A tyrosine on one strand of the target, a DUF4488 domain-containing protein from Bacteroidales, marked this binding site, with methionine, leucine and valine side chains nearby.

Target sequence: MMKKFLMLFAFILGATTISAQSVKKADLVGTWQLCNMIDGMLDSSPEIKRAPYLKVFSPGGALTNLMISKEGDVFLTMEGTYEKKSDSSYVEHIKKLLVSSAMDGVDNLMKYEFLNENLMVITFQIVDENGEKMNCQEVWERVSMPSRK

Starting nanobody: EVQLVESGGGLVQAGDSLRLSCTASGRGIKLRPIAWFRQAPGKEREFVSVIAWHSDDTDYADSVRGRFSISADSAKNTVYLQMNSLKPEDTAVYYCAVGLLPSSTGYRNARMYGHWGQGTQVTVSS

This is the structural model for those sequences.
Amino acid sequence: MMKKFLMLFAFILGATTISAQSVKKADLVGTWQLCNMIDGMLDSSPEIKRAPYLKVFSPGGALTNLMISKEGDVFLTMEGTYEKKSDSSYVEHIKKLLVSSAMDGVDNLMKYEFLNENLMVITFQIVDENGEKMNCQEVWERVSMPSRK
Amino acid sequence: EVQLVESGGGLVQAGDSLRLSCTASGRGIKLRPIAWFRQAPGKEREFVSVIAWHSDDTDYADSVRGRFSISADSAKNTVYLQMNSLKPEDTAVYYCAVGLLPSSTGYRNARMYGHWGQGTQVTVSS
């Protein structure tokens, strides 16, 4: 009963070859570090570099961004909440944003896709200097506890 | 409010060097990259170079790689563009700009920048 149910559950997820091999379900909850991809698009296999920006999705719905300076100082850069809307979207509710108080209280629709359990792409819109919207992507890597030796 | 002030432009001969400065101020300025773009008469703005304040990540357009060097002095809120071996083709108004996002994704696209300086003229005579 349980063994067949688990196999059916994995099959229903519409998984690729990897999912058919008992891939764990990815989740937004956790601590993520921004990957500094030199090109703003995931083109020609750029080397993934870590940037000193963190995003923390708490189980209770809190969302916090922070930055670490070269001098070792740590700053909160955004405080707010998130609300998952689907398996590929959440709404970001900004309470306070360091770079602009004009964004305080703004809700943003964020699209996300897990490339694997530890790497996700977030897609969102910005407004350029001409007032036109454009899609932007950020790549985030999950922060985990290193293996003990 | 973000403010960017460029300086250091001028008239020089081919082979000479110049150093441009961009002094930046405003809330959260160091959370975002600073780039140099240039615009020759009748042409679109062209990416030149970019630096992230806190990661020392830099990049350059192919046309200037090896001749131009970007650096930042965080204590002075200033980004420098050292331009060596200048060519007549480098003649343009040079603008510094601050990115709309804290990351460097899309940093070569001028649409990713929201605040621009007034520009400084660089003229390279043959």
């Amino acid at each position: 009963m349980m063994k067949k149910f688990l196999m059916l559950f994995a099959f229903i997820l519409g998984a690729t070859t990897i999912s058919a091999q008992s891939v764990k379900k990815a989740d937004l909850v956790g601590t993520w570090q921004l990957c500094n991809m030199i090109d703003g698009m995931l083109d020609s296999s750029p080397e993934i570099k870590r940037a000193p920006y963190l995003k923390v999705f708490s189980p209770g719905g809190a969302l916090t961004n922070l930055m670490i300076s070269k001098e070792g100082d740590v700053f909160l850069t955004m405080e707010g909440t998130y609300e998952k809307k689907s398996d590929s979207s959440y709404v970001e509710h900004i309470k306070k944003l360091l770079v602009s108080s004009a964004m305080d209280g703004v809700d943003n629709l964020m699209k996300y896709e897990f490339l694997n359990e530890n790497l996700m792409v977030i897609t969102f819109q910005i407004v350029d200097e001409n007032g036109e919207k454009m899609n932007c992507q950020e790549v985030w890597e999950r922060v985990s506890m290193p293996s003990r030796k | 409010e973000v403010q960017l002030v460029e300086s250091g432009g001028g008239l020089v001969q081919a082979g000479d060097s110049l150093r441009l400065s961009c002094t930046a101020s405003g809330r959260g300025i160091k959370l975002r990259p600073i780039a140099w773009f240039r615009q020759a008469p009748g042409k679109e703005r062209e990416f030149v170079s970019v630096i992230a304040w806190h990661s020392d990540d830099t990049d350059y357009a192919d046309s200037v790689r090896g001749r131009f060097s970007i650096s930042a002095d965080s204590a002075k809120n200033t980004v420098y563009l050292q331009m060596n071996s200048l060519k007549p083709e480098d003649t343009a108004v040079y603008y510094c700009a601050v990115g709309l996002l804290p990351s460097s994704t899309g940093y070569r696209n001028a649409r990713m920048y929201g605040h621009w300086g007034q520009g400084t003229q660089v003229t390279v005579s043959s």

Structures and outcomes alike were computed, not measured, with each change judged from its predicted interface. Numbering runs sequentially along each chain, without an antibody scheme, and every changed residue belongs to the binder.

The first design put tyrosine in place of Pro102, leucine in place of Thr105 and asparagine in place of Arg111, all in CDR3. Pro102 had rested on target Tyr53 and hydrogen-bonded to it through its backbone, Thr105 had bonded to target Gln137, and Arg111 had formed a salt bridge with target Asp128. Predicted affinity was far lower than at the start. No reliable pose emerged, though disturbing three polar contacts together was a plausible cause.

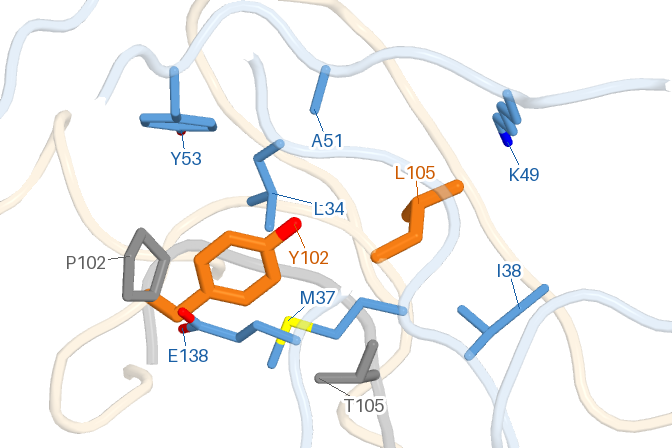
Tyrosine in place of Pro102 and leucine in place of Thr105 near target Tyr53 and Ile38, with old side chains gray, new ones orange and target residues blue. These views use one predicted model apiece and draw its polar contacts as dashes; the text counts only contacts that most of the models share.

Next came alanine in place of Arg27, proline in place of Leu101 and glycine in place of Ser104. Arg27 had touched target Leu98, Leu101 had lain against target Phe124 and Ile126, and Ser104 had grazed target Met37 and Ile38. Once these were in, computed affinity fell sharply. The binder could not be placed confidently; proline may have cost hydrophobic contact and distorted CDR3.

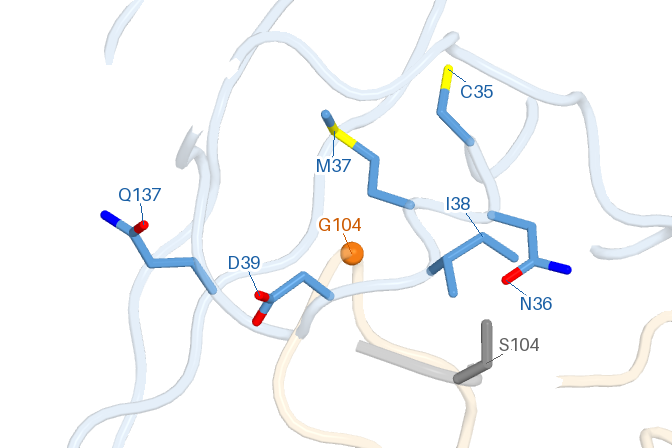
Glycine in place of Ser104, overlaid on the earlier pose near target Met37 and Ile38.

Glycine in place of Asp56, the CDR2 salt-bridge partner of target Lys70, accompanied proline in place of Gly106, which had brushed target Asp39 and Gly40. The modelled interaction suffered. Without a dependable pose, the lost charge and the stiffer loop both remained suspects.

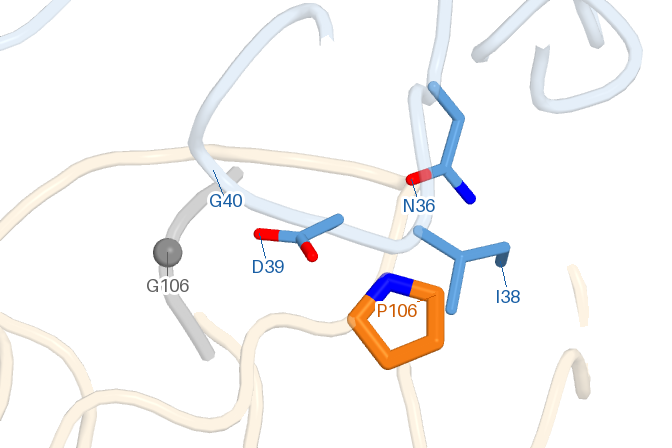
Proline in place of Gly106, overlaid on the earlier pose near target Asp39 and Gly40.

Isoleucine in place of Leu31 came with asparagine in place of Gly99, which had no steady contact. Leu31, in CDR1, had nestled among target Met67, Thr77, Leu98 and Val99. This binder was predicted to rank below the working design, still the starting sequence. Its pose was uncertain, but isoleucine's earlier branching may have fitted that patch poorly.

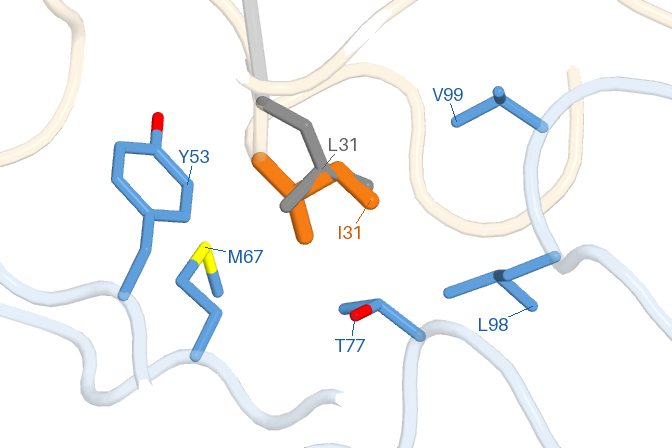
Isoleucine in place of Leu31, near target Met67, Leu98 and Val99.

Another design had asparagine in place of both Arg27 and Pro102, and aspartate in place of Asn109. These had touched target Leu98, Tyr53 and, faintly, Met134, respectively. Expected affinity was much lower. No trustworthy pose explained why, though polar asparagine might have suited the tyrosine ring less than proline did.

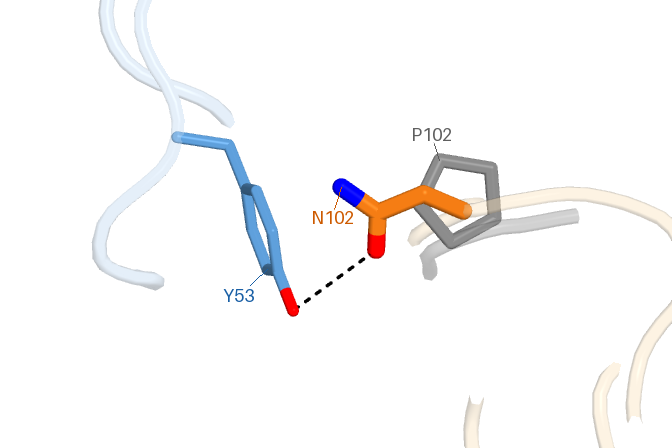
Asparagine in place of Pro102, beside target Tyr53.

Glutamate in place of Arg32, which lacked a steady partner, was paired with leucine in place of Ser55, a CDR2 residue skimming target Pro52 and Lys70. With both present, predicted affinity was essentially unchanged. Glu32 reached target Val99 and Leu55 met target Met67 and Ser69, but the added contact brought no evident gain, and neither was kept.

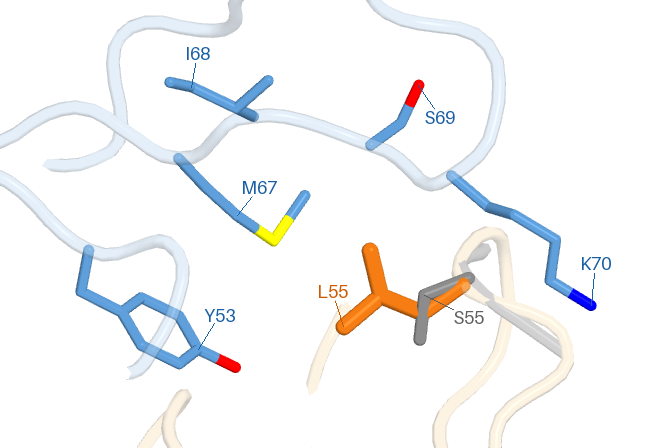
Leucine in place of Ser55 near target Met67 and Ser69, with the old binder overlaid on the new pose.

In CDR3, proline in place of Ala110 joined histidine in place of Tyr113. Ala110 had made no lasting contact, and Tyr113 had only grazed target Glu129. The modelled interaction benefited, and this became the working design. The contacts at both positions stayed the same and offered no explanation; proline perhaps steadied the loop.

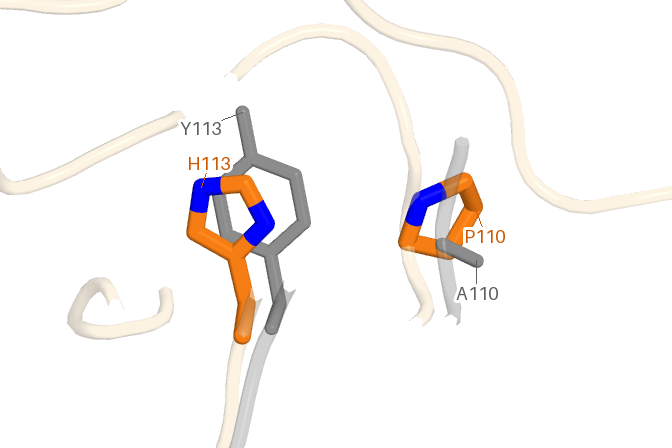
Proline in place of Ala110 and histidine in place of Tyr113, with no target residue near enough to draw.

Isoleucine in place of Ser55, then brushing target Pro52, came with histidine in place of the noncontacting Gly99. The prediction ranked this binder alongside the working design, which stood. Ile55 settled against target Pro52 and Ser69, but losses elsewhere, including Pro102's hydrogen bond to target Tyr53, may have offset the gains.

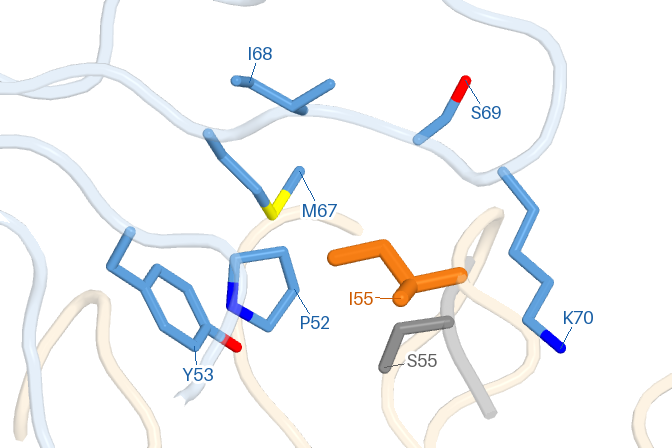
Isoleucine in place of Ser55, near target Pro52 and Ser69.

Arginine in place of Leu31 was tried with tyrosine in place of Arg108. The leucine had sat against target Met67, Leu98 and Val99, while Arg108 had scarcely reached target Ile38 and Asp39. Computed affinity was far lower, with no convincing pose. Pushing a charge into a hydrophobic patch was a likely penalty.

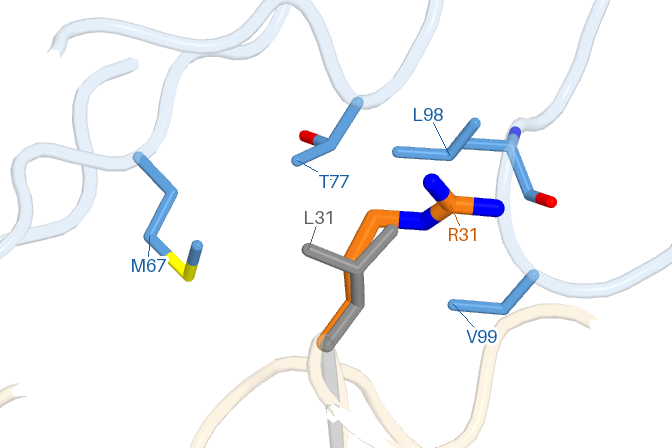
Arginine in place of Leu31, overlaid on the earlier pose near target Met67, Leu98 and Val99.

Tyrosine in place of His113 and serine in place of Gly114 altered two residues at the fringe of target Glu129. Once they were in, predicted affinity dropped. Both still only grazed that glutamate, so the contacts left the loss unexplained.

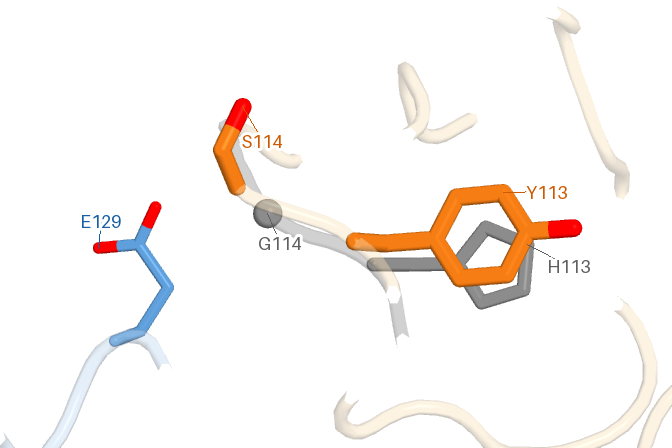
Tyrosine in place of His113 and serine in place of Gly114, near target Glu129.

Asparagine in place of Leu31, on the same hydrophobic patch, accompanied glycine in place of Ser55, lightly touching target Pro52. The modelled interaction suffered badly, and the pose was unresolved. Asparagine is close to leucine in size but polar, suggesting that size alone did not satisfy the patch, although the glycine could have contributed.

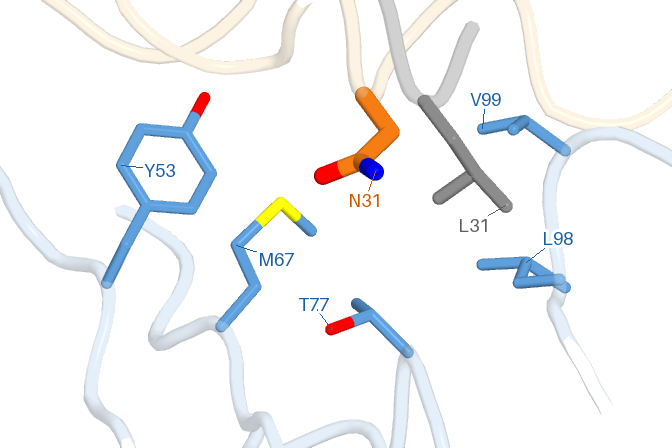
Asparagine in place of Leu31, near target Met67, Leu98 and Val99.

The next design carried glycine in place of Lys30, histidine in place of Gly99 and leucine in place of Pro102. Only Pro102 had held a steady contact, its backbone bond to target Tyr53. The binder was predicted to rank above the working design and replaced it. Leu102 kept that bond and reached target Thr77 and Val99. Extra hydrophobic packing plausibly helped, though the three changes were not separated.

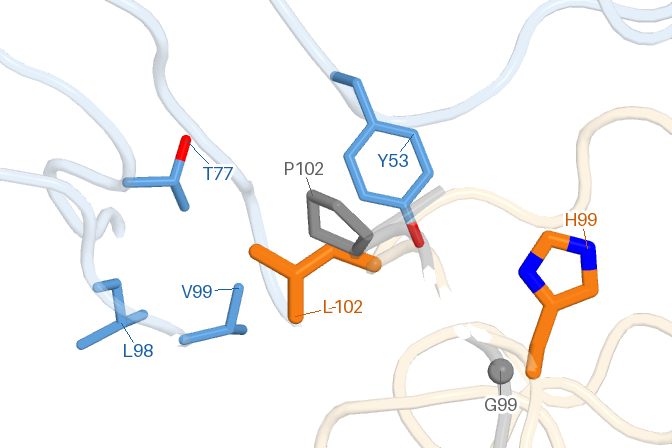
Leucine in place of Pro102 and histidine in place of Gly99, with target Tyr53, Thr77 and Val99.

Proline in place of Leu102, which held those contacts, was then combined with tyrosine in place of His113, still skimming target Glu129. Expected affinity was lower. Pro102 touched target Val99 but lacked the contacts with target Thr77 and Tyr53, consistent with leucine fitting better there.

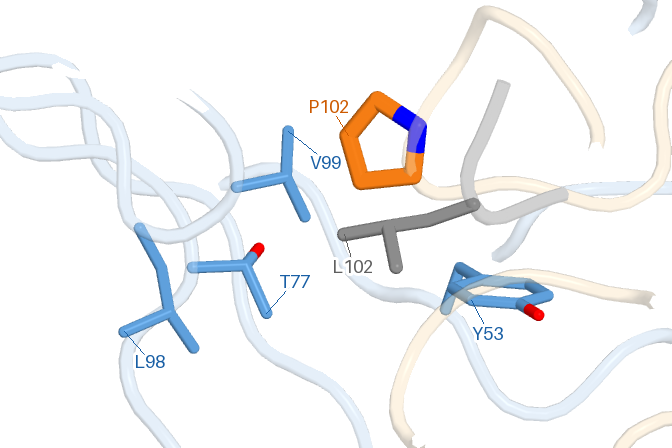
Proline in place of Leu102, near target Tyr53, Thr77 and Val99.

Isoleucine in place of Ser55, which had grazed target Pro52 and Lys70, returned with alanine in place of Tyr107, by then without a steady partner. The computed interaction benefited, and both were carried forward. Ile55 lay against target Pro52 and Tyr53, Leu102 also met that tyrosine's side chain, and Asp57 bonded to target Asn36, while Ser103 lost its bond to target Glu138. Since Ile55 had earlier come without a gain, its value may have depended on the surrounding sequence.

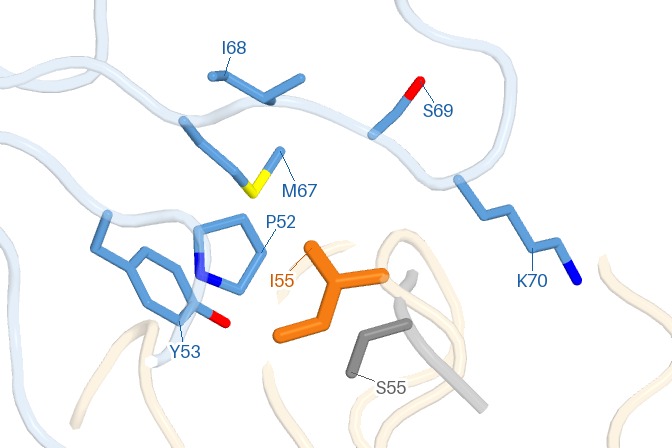
Isoleucine in place of Ser55, near target Pro52 and Tyr53.

Glycine in place of Asp56, which leaned on target Lys70, came with tyrosine in place of His113, at the edge of target Glu129. This binder's predicted rank was about level with the working design, and neither change was kept. Gly56 barely reached the lysine and Tyr113 barely reached the glutamate, suggesting that neither old side chain was essential here.

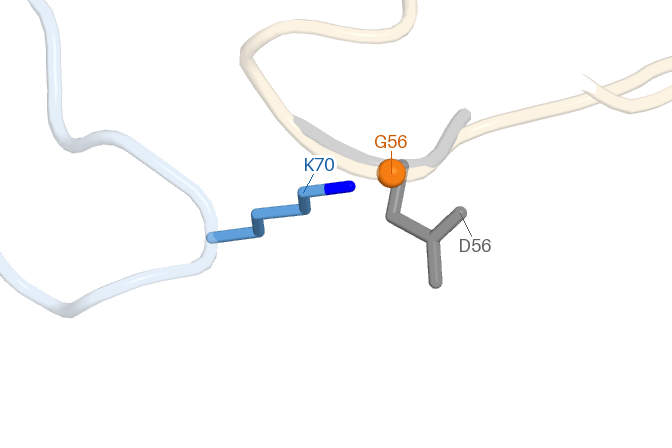
Glycine in place of Asp56, beside target Lys70.

Asparagine in place of Arg27 and leucine in place of Ile29 changed two CDR1 residues that then had no stable contact. Predicted affinity was higher, and both were kept. Neither new residue engaged the target, but binder Trp53 gained a backbone hydrogen bond to target Lys70, hinting at an indirect adjustment of the loops.

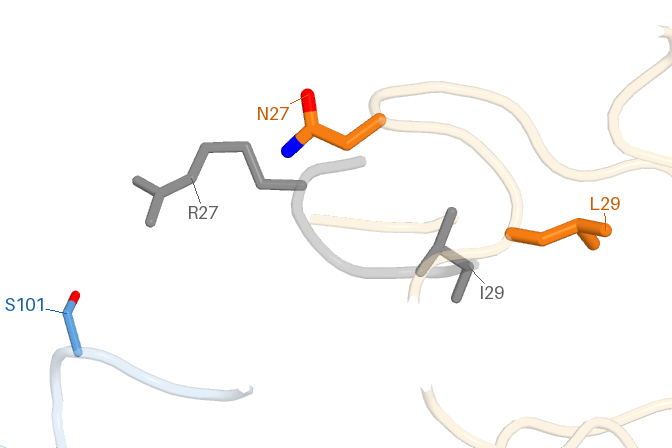
Asparagine in place of Arg27 and leucine in place of Ile29, with target Ser101.

That design was the best overall, predicted to rank far above the start: EVQLVESGGGLVQAGDSLRLSCTASGNGLGLRPIAWFRQAPGKEREFVSVIAWHIDDTDYADSVRGRFSISADSAKNTVYLQMNSLKPEDTAVYYCAVHLLLSSTGARNPRMHGHWGQGTQVTVSS

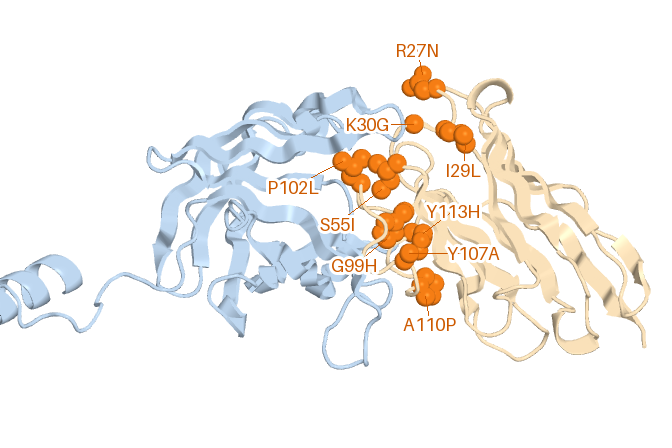
The whole final complex, with the target pale blue, the binder pale orange and side chains differing from the start as orange spheres.

The predictions favored nonpolar side chains around target Tyr53: Leu31 against target Leu98 and Val99, Ile55 against target Pro52, and Leu102 against target Met67 and Thr77, its backbone bonded to the tyrosine. Leu101 and Met112 covered a second hydrophobic patch, target Phe124, Ile126 and Met134. The best model also paired Asp57 with target Lys49, Arg108 with target Asp39 and Arg111 with target Asp128, while binder residues 106 to 108 bonded backbone to backbone with target Ile38.

Because changes always came in groups, the cautions were tentative. The predictions disfavored designs that replaced Leu31, even with isoleucine, put tyrosine or asparagine at 102, or put proline at 101 or 106. They also favored some changes with little or no direct contact, so the positions supporting the loops deserved attention too.